# A nanobody against a CDC48 N-terminal subdomain protein

The target is a CDC48 N-terminal subdomain domain-containing protein from Thermoproteaceae.

Target sequence: MSEGKPSESKPARKLLIPSFLTPSGIRPEEKRERRERRLRIRRRSDVDEGKAKMNPETMKELEIRDKVEVVLVGGGSRERRYVFTVIPSEDVPRNEVWCNEEEMRRLGVADNSIATVRAPRE

Starting nanobody, numbered sequentially along the chain: EVQLVESGGGLVQAGGSLRLFCAASGFTVSYWSMAWLRQAPGKRREWVALITSSGSTNYADSVKDRFTISRDNAKNTVSLQMNSLKPEDTAIYFCARLFTKEPDLWGQGTQVTVSS

Modelled complex:
Amino acid sequence: MSEGKPSESKPARKLLIPSFLTPSGIRPEEKRERRERRLRIRRRSDVDEGKAKMNPETMKELEIRDKVEVVLVGGGSRERRYVFTVIPSEDVPRNEVWCNEEEMRRLGVADNSIATVRAPRE
Amino acid sequence: EVQLVESGGGLVQAGGSLRLFCAASGFTVSYWSMAWLRQAPGKRREWVALITSSGSTNYADSVKDRFTISRDNAKNTVSLQMNSLKPEDTAIYFCARLFTKEPDLWGQGTQVTVSS
């Protein structure tokens, strides 16, 4: 909570001026393309089924808030797409996404699998 | 869709108490940092109280020891108990979800008016 939440210098995007207190300041260009990144899946017992934990900074960079789409390409080049409710957690490394161990096992997703991660379309 | 709805505002005499409620839908409040902010007429919106996902709390100096933020995970709500109210506490109070220390979701606000 520094400098009066949030922040005051240049208002449009930072601190203390109407735009930084409005819900709108994050996504002017996002409507044209979805940001995505390849992250390493970790199978964790401390993540509930249907959930995924992600580093908050990675979420911010990818414009992810409440839901995350995780996309895997199998050996046959067919995409498998899964949507999880995301939980922000500082404990998660920026290059990882943490998923439920039993759920990943059922889906045939090995620990340390590389997946494309992005905000879902809807 | 994600939404926050505040309630519990009203008119109260100085020295009185009031409890505000913030109901969340579309997301689980315990996964996020949540805050109360307020805006008095002609003033900038200022933060009031914060509760983190781990349950840690923080308060603006002007309300410390008089206000208590709390969370009810079963009801998916955040509340603000306001005691020893002063006319200076008169404002519209907003519930907000925080992401990376900045609000990314707001409620419509609820008016609190403290008369002398």

Every structure and outcome here was computed, and none was measured.

## The CDR1 and CDR3 loops

Trial 1 made Y31N/R97Q/F99T in the starting design, the first template. Binder Tyr31 (CDR1) had rested against target Lys51 and Ile87. In CDR3, Arg97 had formed a salt bridge with target Asp66, and Phe99 had lain against target Pro56, Met59, Lys60 and Arg65. Predicted affinity was much lower, and the variant could not be placed reliably. Losing two rings and a charge pair together probably removed too much.

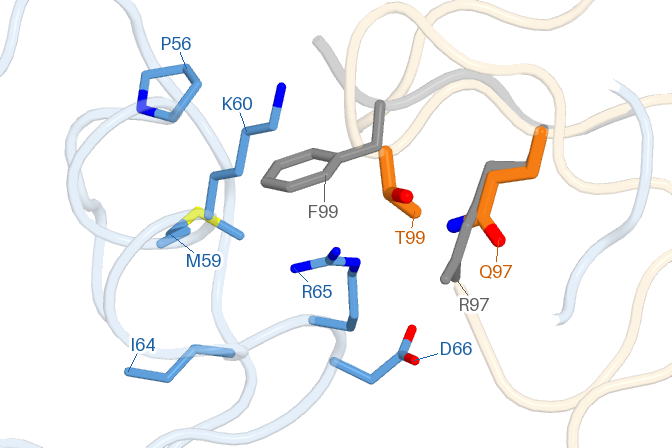
F99T/R97Q overlaid on the template's pose near target Pro56, Met59, Arg65 and Asp66, with old side chains gray, new ones orange and target residues blue. In every panel, a dashed line is a polar contact in that particular model; the description keeps to bonds found in a majority of the models.

Trial 2 was K101R/D104S, both in CDR3. Binder Lys101 had no steady contact, while Asp104 had formed a salt bridge with target Arg65. The variant had far lower predicted affinity and no dependable binding mode. Serine cannot supply the lost negative charge, which may have mattered.

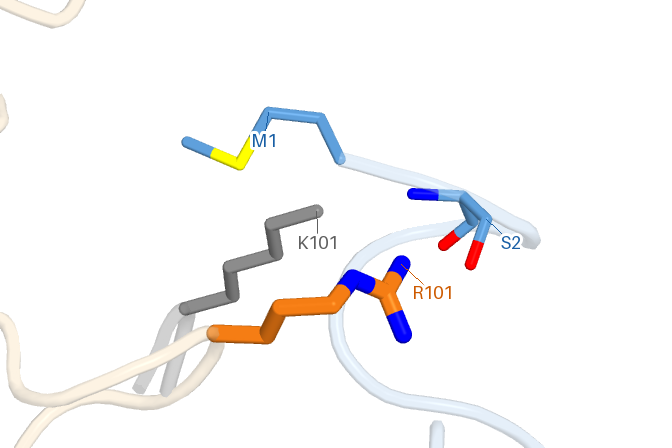
K101R overlaid on the template's pose, with target Met1 and Ser2.

Trial 3, Y31D/T100K, changed the binder tyrosine beside target Lys51 and Ile87, and the CDR3 threonine touching target Pro56 and Lys60. Predicted affinity fell steeply, leaving the placement uncertain. Binder Lys100 may have been repelled by target Lys60.

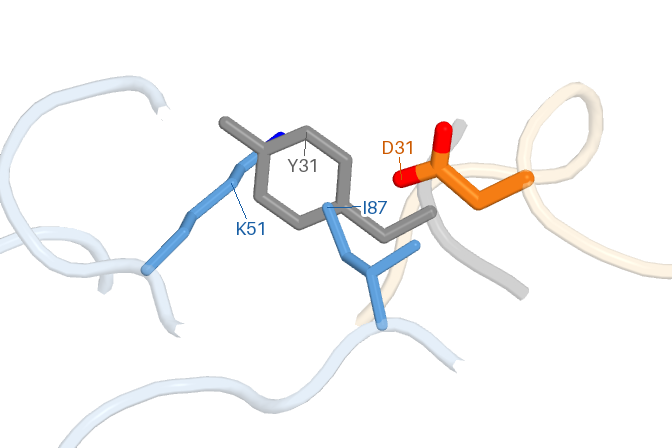
Y31D beside target Lys51 and Ile87.

Trial 4 introduced Y31V/W32G/R97L. Besides binder Tyr31 and the bridging Arg97, it replaced Trp32 in CDR1, which had leaned on target Arg65 and Pro88. Much lower predicted affinity followed, with no trustworthy complex. Glycine offers no side chain to cover a proline, and leucine cannot pair with an aspartate, so either could have contributed.

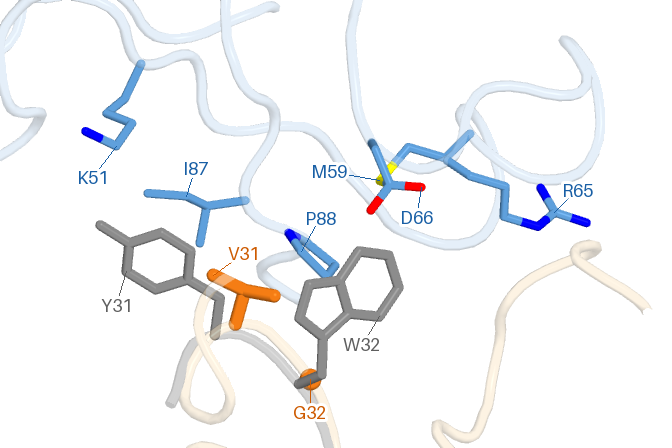
Y31V/W32G overlaid on the template's pose near target Lys51, Arg65, Ile87 and Pro88.

Trial 5 was F27R/K101V. Binder Phe27 in CDR1 had only grazed target Asp66, and Lys101 had no regular partner. Predicted affinity was far lower, and the pose was unresolved. The contacts do not explain this, although Phe27 often supports the fold of CDR1.

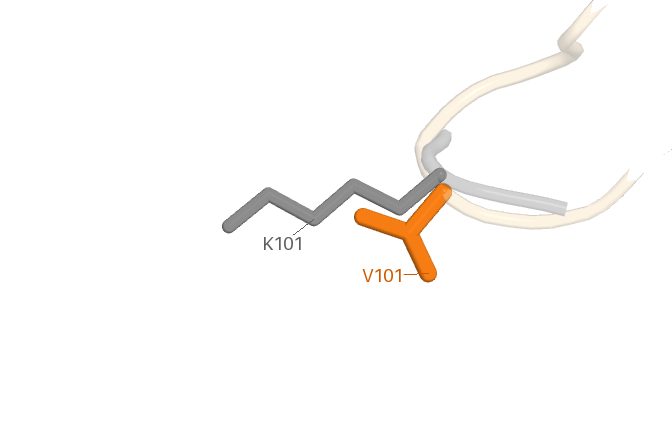
K101V overlaid on the template's pose, with no target residue near enough to draw.

## Binder position 31 and the CDR3 contacts

Trial 6, Y31F/T100D, took the hydroxyl off the binder ring beside target Lys51 and Ile87, and replaced the threonine against target Pro56 and Lys60. Predicted affinity dropped sharply, and no convincing pose emerged. Binder Asp100 could have put a charge against the nonpolar target proline, though the hydroxyl may also have counted.

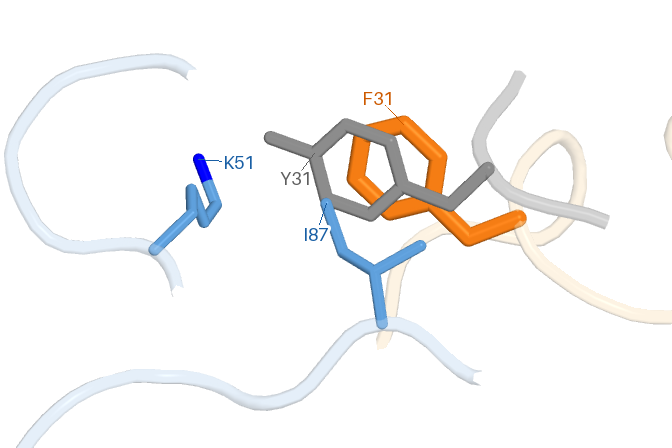
Y31F beside target Lys51 and Ile87.

Trial 7 combined Y31R/R97S/D104E, changing binder Tyr31 and the residues paired with target Asp66 and Arg65. The result was a much lower predicted affinity and an uncertain complex. Plausibly, binder Arg31 was repelled by target Lys51, while Ser97 could not maintain the salt bridge.

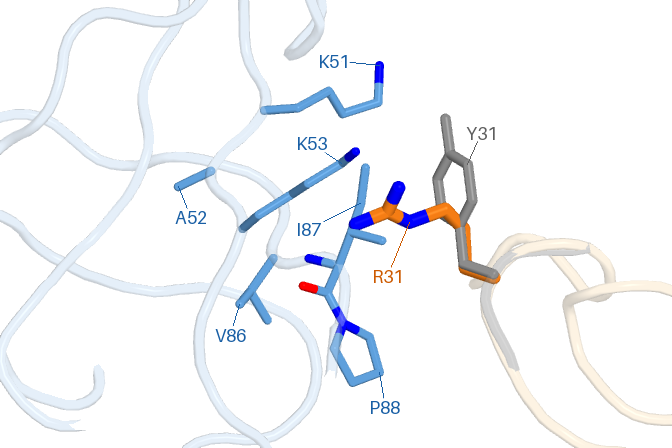
Y31R overlaid on the template's pose near target Lys51, Val86, Ile87 and Pro88.

Trial 8 made W32Y/F99W/T100Y. The old binder residues had together covered target Pro56, Met59, Lys60, Arg65 and Pro88. Predicted affinity came out far lower, without a reliable placement. Larger rings at binder positions 99 and 100 may have crowded the target's short helix, which spans Pro56 to Lys60.

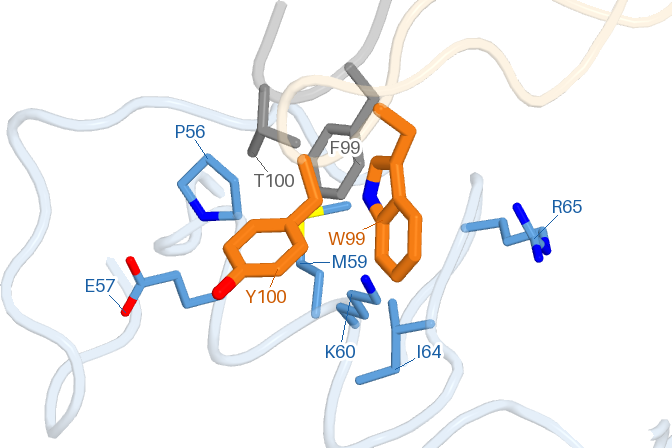
F99W/T100Y near target Pro56, Glu57, Met59, Lys60 and Arg65.

Trial 9 paired Y31D/F99L. Binder Tyr31 had touched target Lys51 and Ile87, and Phe99 had touched the target helix and Arg65. Predicted affinity was higher, and this variant became the template. The nanobody adopted a different pose, with Asp31 against target Ile87. Binder Leu99 kept target Pro56, Met59 and Lys60 but exchanged Arg65 for Pro88, suggesting that leucine fitted this largely nonpolar patch better than a flat ring. Since Y31D also appeared in trial 3, its effect seems to depend on its partners.

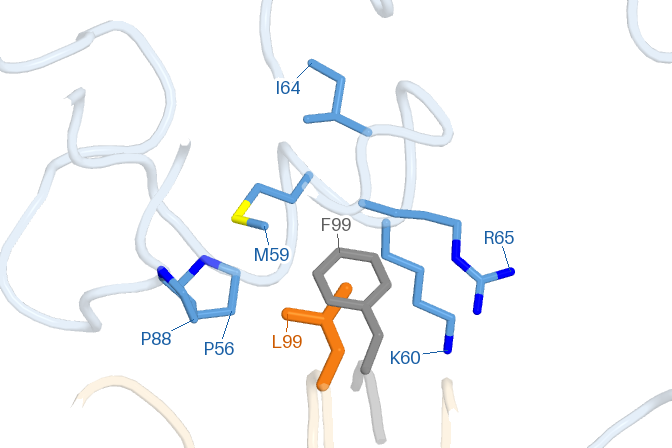
F99L among target Pro56, Met59, Lys60, Arg65 and Pro88.

Trial 10 added T100V/D104E. In the new pose, binder Thr100 had touched target Pro56, Glu57 and Lys60, and Asp104 had made a backbone hydrogen bond with target Arg65. Predicted affinity rose again, so both mutations were carried forward. The pose shifted, but each position kept its contacts. Valine resembles threonine with a methyl replacing the hydroxyl, which may better suit the target's proline and the hydrocarbon parts of its neighbors. Glu104 could share the credit.

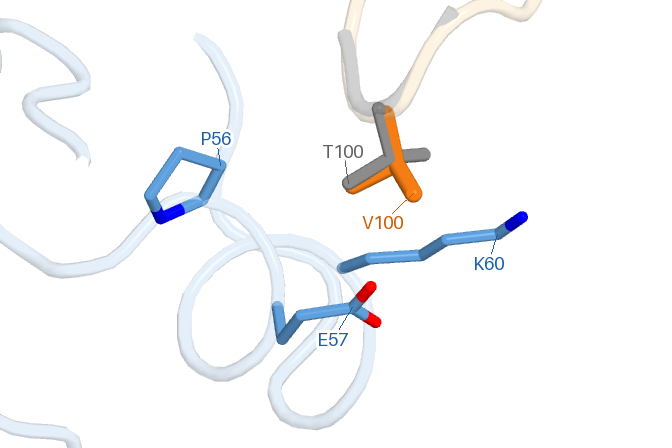
T100V against target Pro56, Glu57 and Lys60.

## Around target Lys51, Arg65 and Asp66

Trial 11 was T28A/D31H/R97Q. Binder Thr28 in CDR1 had no steady contact, Asp31 had touched target Ile87, and Arg97 had paired with target Asp66. Predicted affinity was much lower than the template's, and the binding mode was unclear. Neutral glutamine cannot form a salt bridge, a likely part of the cost.

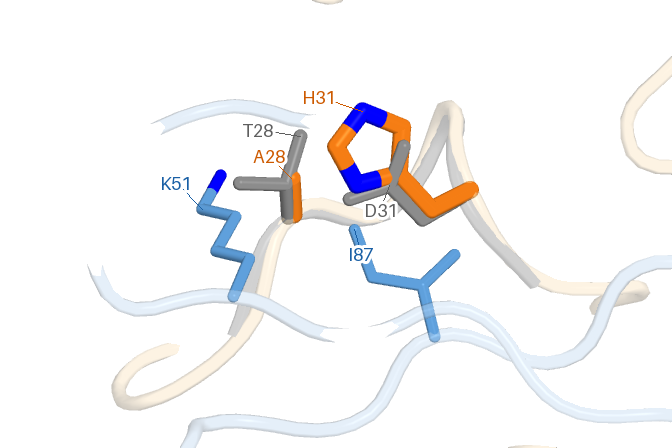
D31H/T28A overlaid on the template's pose near target Lys51 and Ile87.

Trial 12 made D31E/L99M/E104D. Binder Asp31 had met target Ile87, Leu99 had met the target helix and Pro88, and Glu104 had made the backbone hydrogen bond with target Arg65. A far lower predicted affinity resulted. In a shifted pose, binder Glu31 and Asp104 kept the old contacts and gained salt bridges with target Lys51 and Arg65, respectively. However, binder Met99 lost target Lys60 and Pro88, and binder Arg97 came close to the like-charged target Arg65. Poorer packing and repulsion apparently outweighed the new charge pairs.

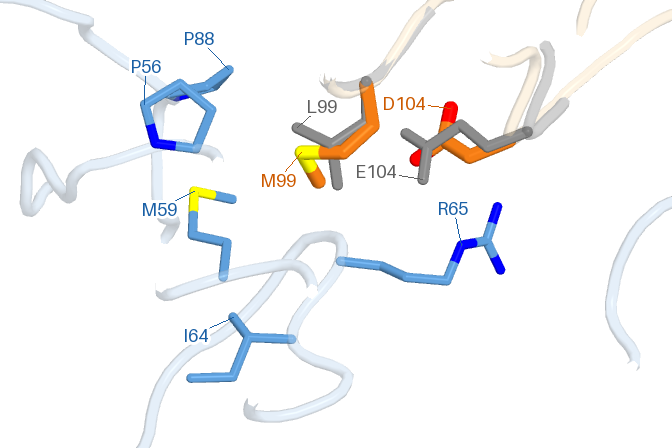
L99M/E104D near target Pro56, Met59, Arg65 and Pro88, with the old binder overlaid on the new pose.

Trial 13, R97D/V100F/L105E, changed the binder's partner for target Asp66, its valine on the target helix, and a CDR3 leucine with no steady contact. Predicted affinity fell a long way, and no pose was credible. Binder Asp97 would be expected to repel target Asp66, and Phe100 may have been too bulky.

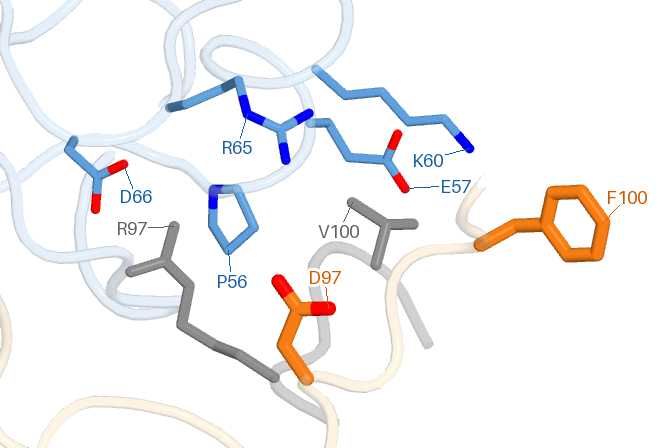
V100F/R97D overlaid on the template's pose near target Pro56, Glu57, Lys60 and Asp66.

Trial 14 introduced T28E/L98M/E104Q. Neither binder Thr28 nor Leu98 in CDR3 had a steady contact, while Glu104 had kept its backbone hydrogen bond with target Arg65. The variant had higher predicted affinity and became the template. As the pose shifted, binder Glu28 formed a salt bridge with target Lys51, and Trp32 gained contact with target Met59. Binder Met98 still had no regular partner, and Gln104 only brushed target Ile64 and Arg65. The added charge pair and packing are plausible reasons, though no mutation was isolated.

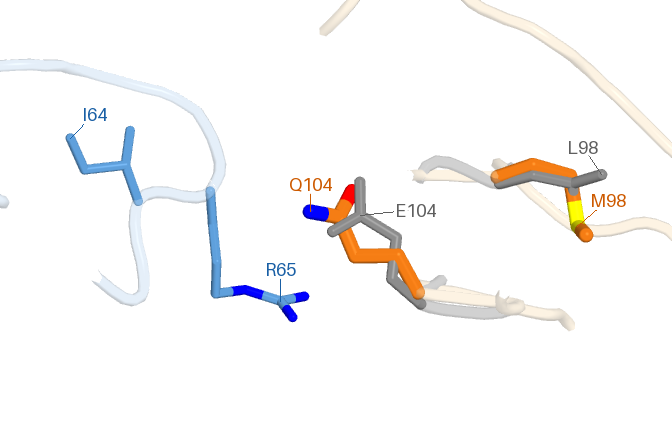
E104Q/L98M, with target Ile64 and Arg65.

Trial 15 was R97T/L99I. Binder Arg97 had bridged to target Asp66, and Leu99 had sat among target Pro56, Met59, Lys60 and Pro88. Predicted affinity was far lower, and the complex was poorly defined. Threonine gave up the positive charge, and isoleucine, which branches nearer the backbone than leucine, may have fitted less well.

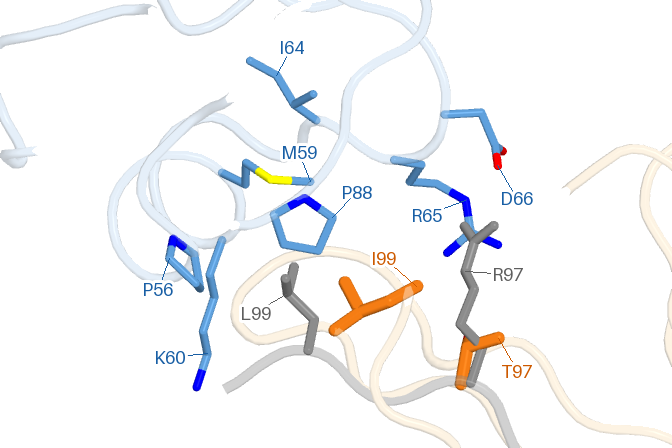
L99I/R97T overlaid on the template's pose near target Pro56, Met59, Asp66 and Pro88.

Trial 16 made E28Q/D31I/R97F, replacing the binder residues that had met target Lys51, Ile87 and Asp66, respectively. This gave much lower predicted affinity and no reliable placement. All three mutations removed a charge, and the loss of both salt bridges was probably costly.

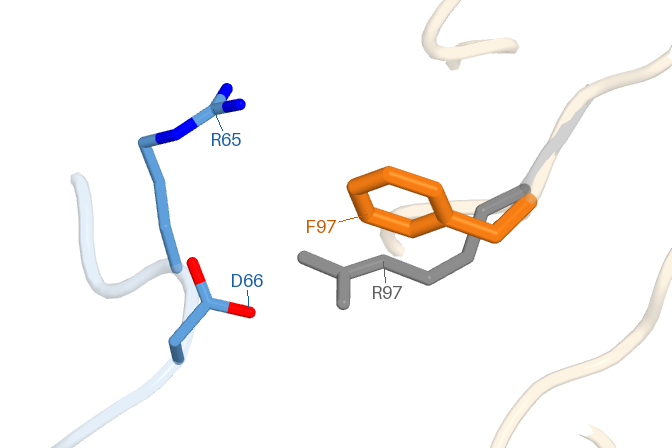
R97F overlaid on the template's pose near target Arg65 and Asp66.

## The whole interface

The best design came from trial 14 and differed from the start by T28E/Y31D/L98M/F99L/T100V/D104Q. Its predicted affinity was far higher than the starting design's, and its interface was modelled with confidence.

Final sequence: EVQLVESGGGLVQAGGSLRLFCAASGFEVSDWSMAWLRQAPGKRREWVALITSSGSTNYADSVKDRFTISRDNAKNTVSLQMNSLKPEDTAIYFCARMLVKEPQLWGQGTQVTVSS

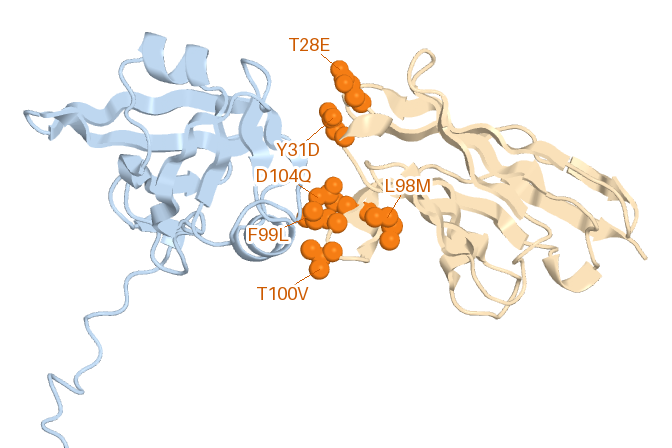
The final complex, with the target pale blue, the binder pale orange and side chains that differ from the start as orange spheres.

The predictions favor a nonpolar center with a salt bridge on either side. At the center, they favor binder Leu99 against target Pro56, Met59, Lys60 and Pro88, a compact Val100 against the target helix, and the broad ring of Trp32 over target Met59 and Pro88. Around these, they favor positive binder Arg97 facing target Asp66, which framework Val2 also touched, and negative binder Glu28 facing target Lys51. A small Asp31 suited the contact with target Ile87 in this combination, and binder position 104 did not need a charge in the final pose.

Because mutations always came in groups, these preferences remain inferences. The predictions argue against replacing binder Arg97, since every variant without it had much lower predicted affinity. They also discourage charged or bulky residues at binder position 100, even close substitutes for Leu99, and extra salt bridges gained at the expense of central packing.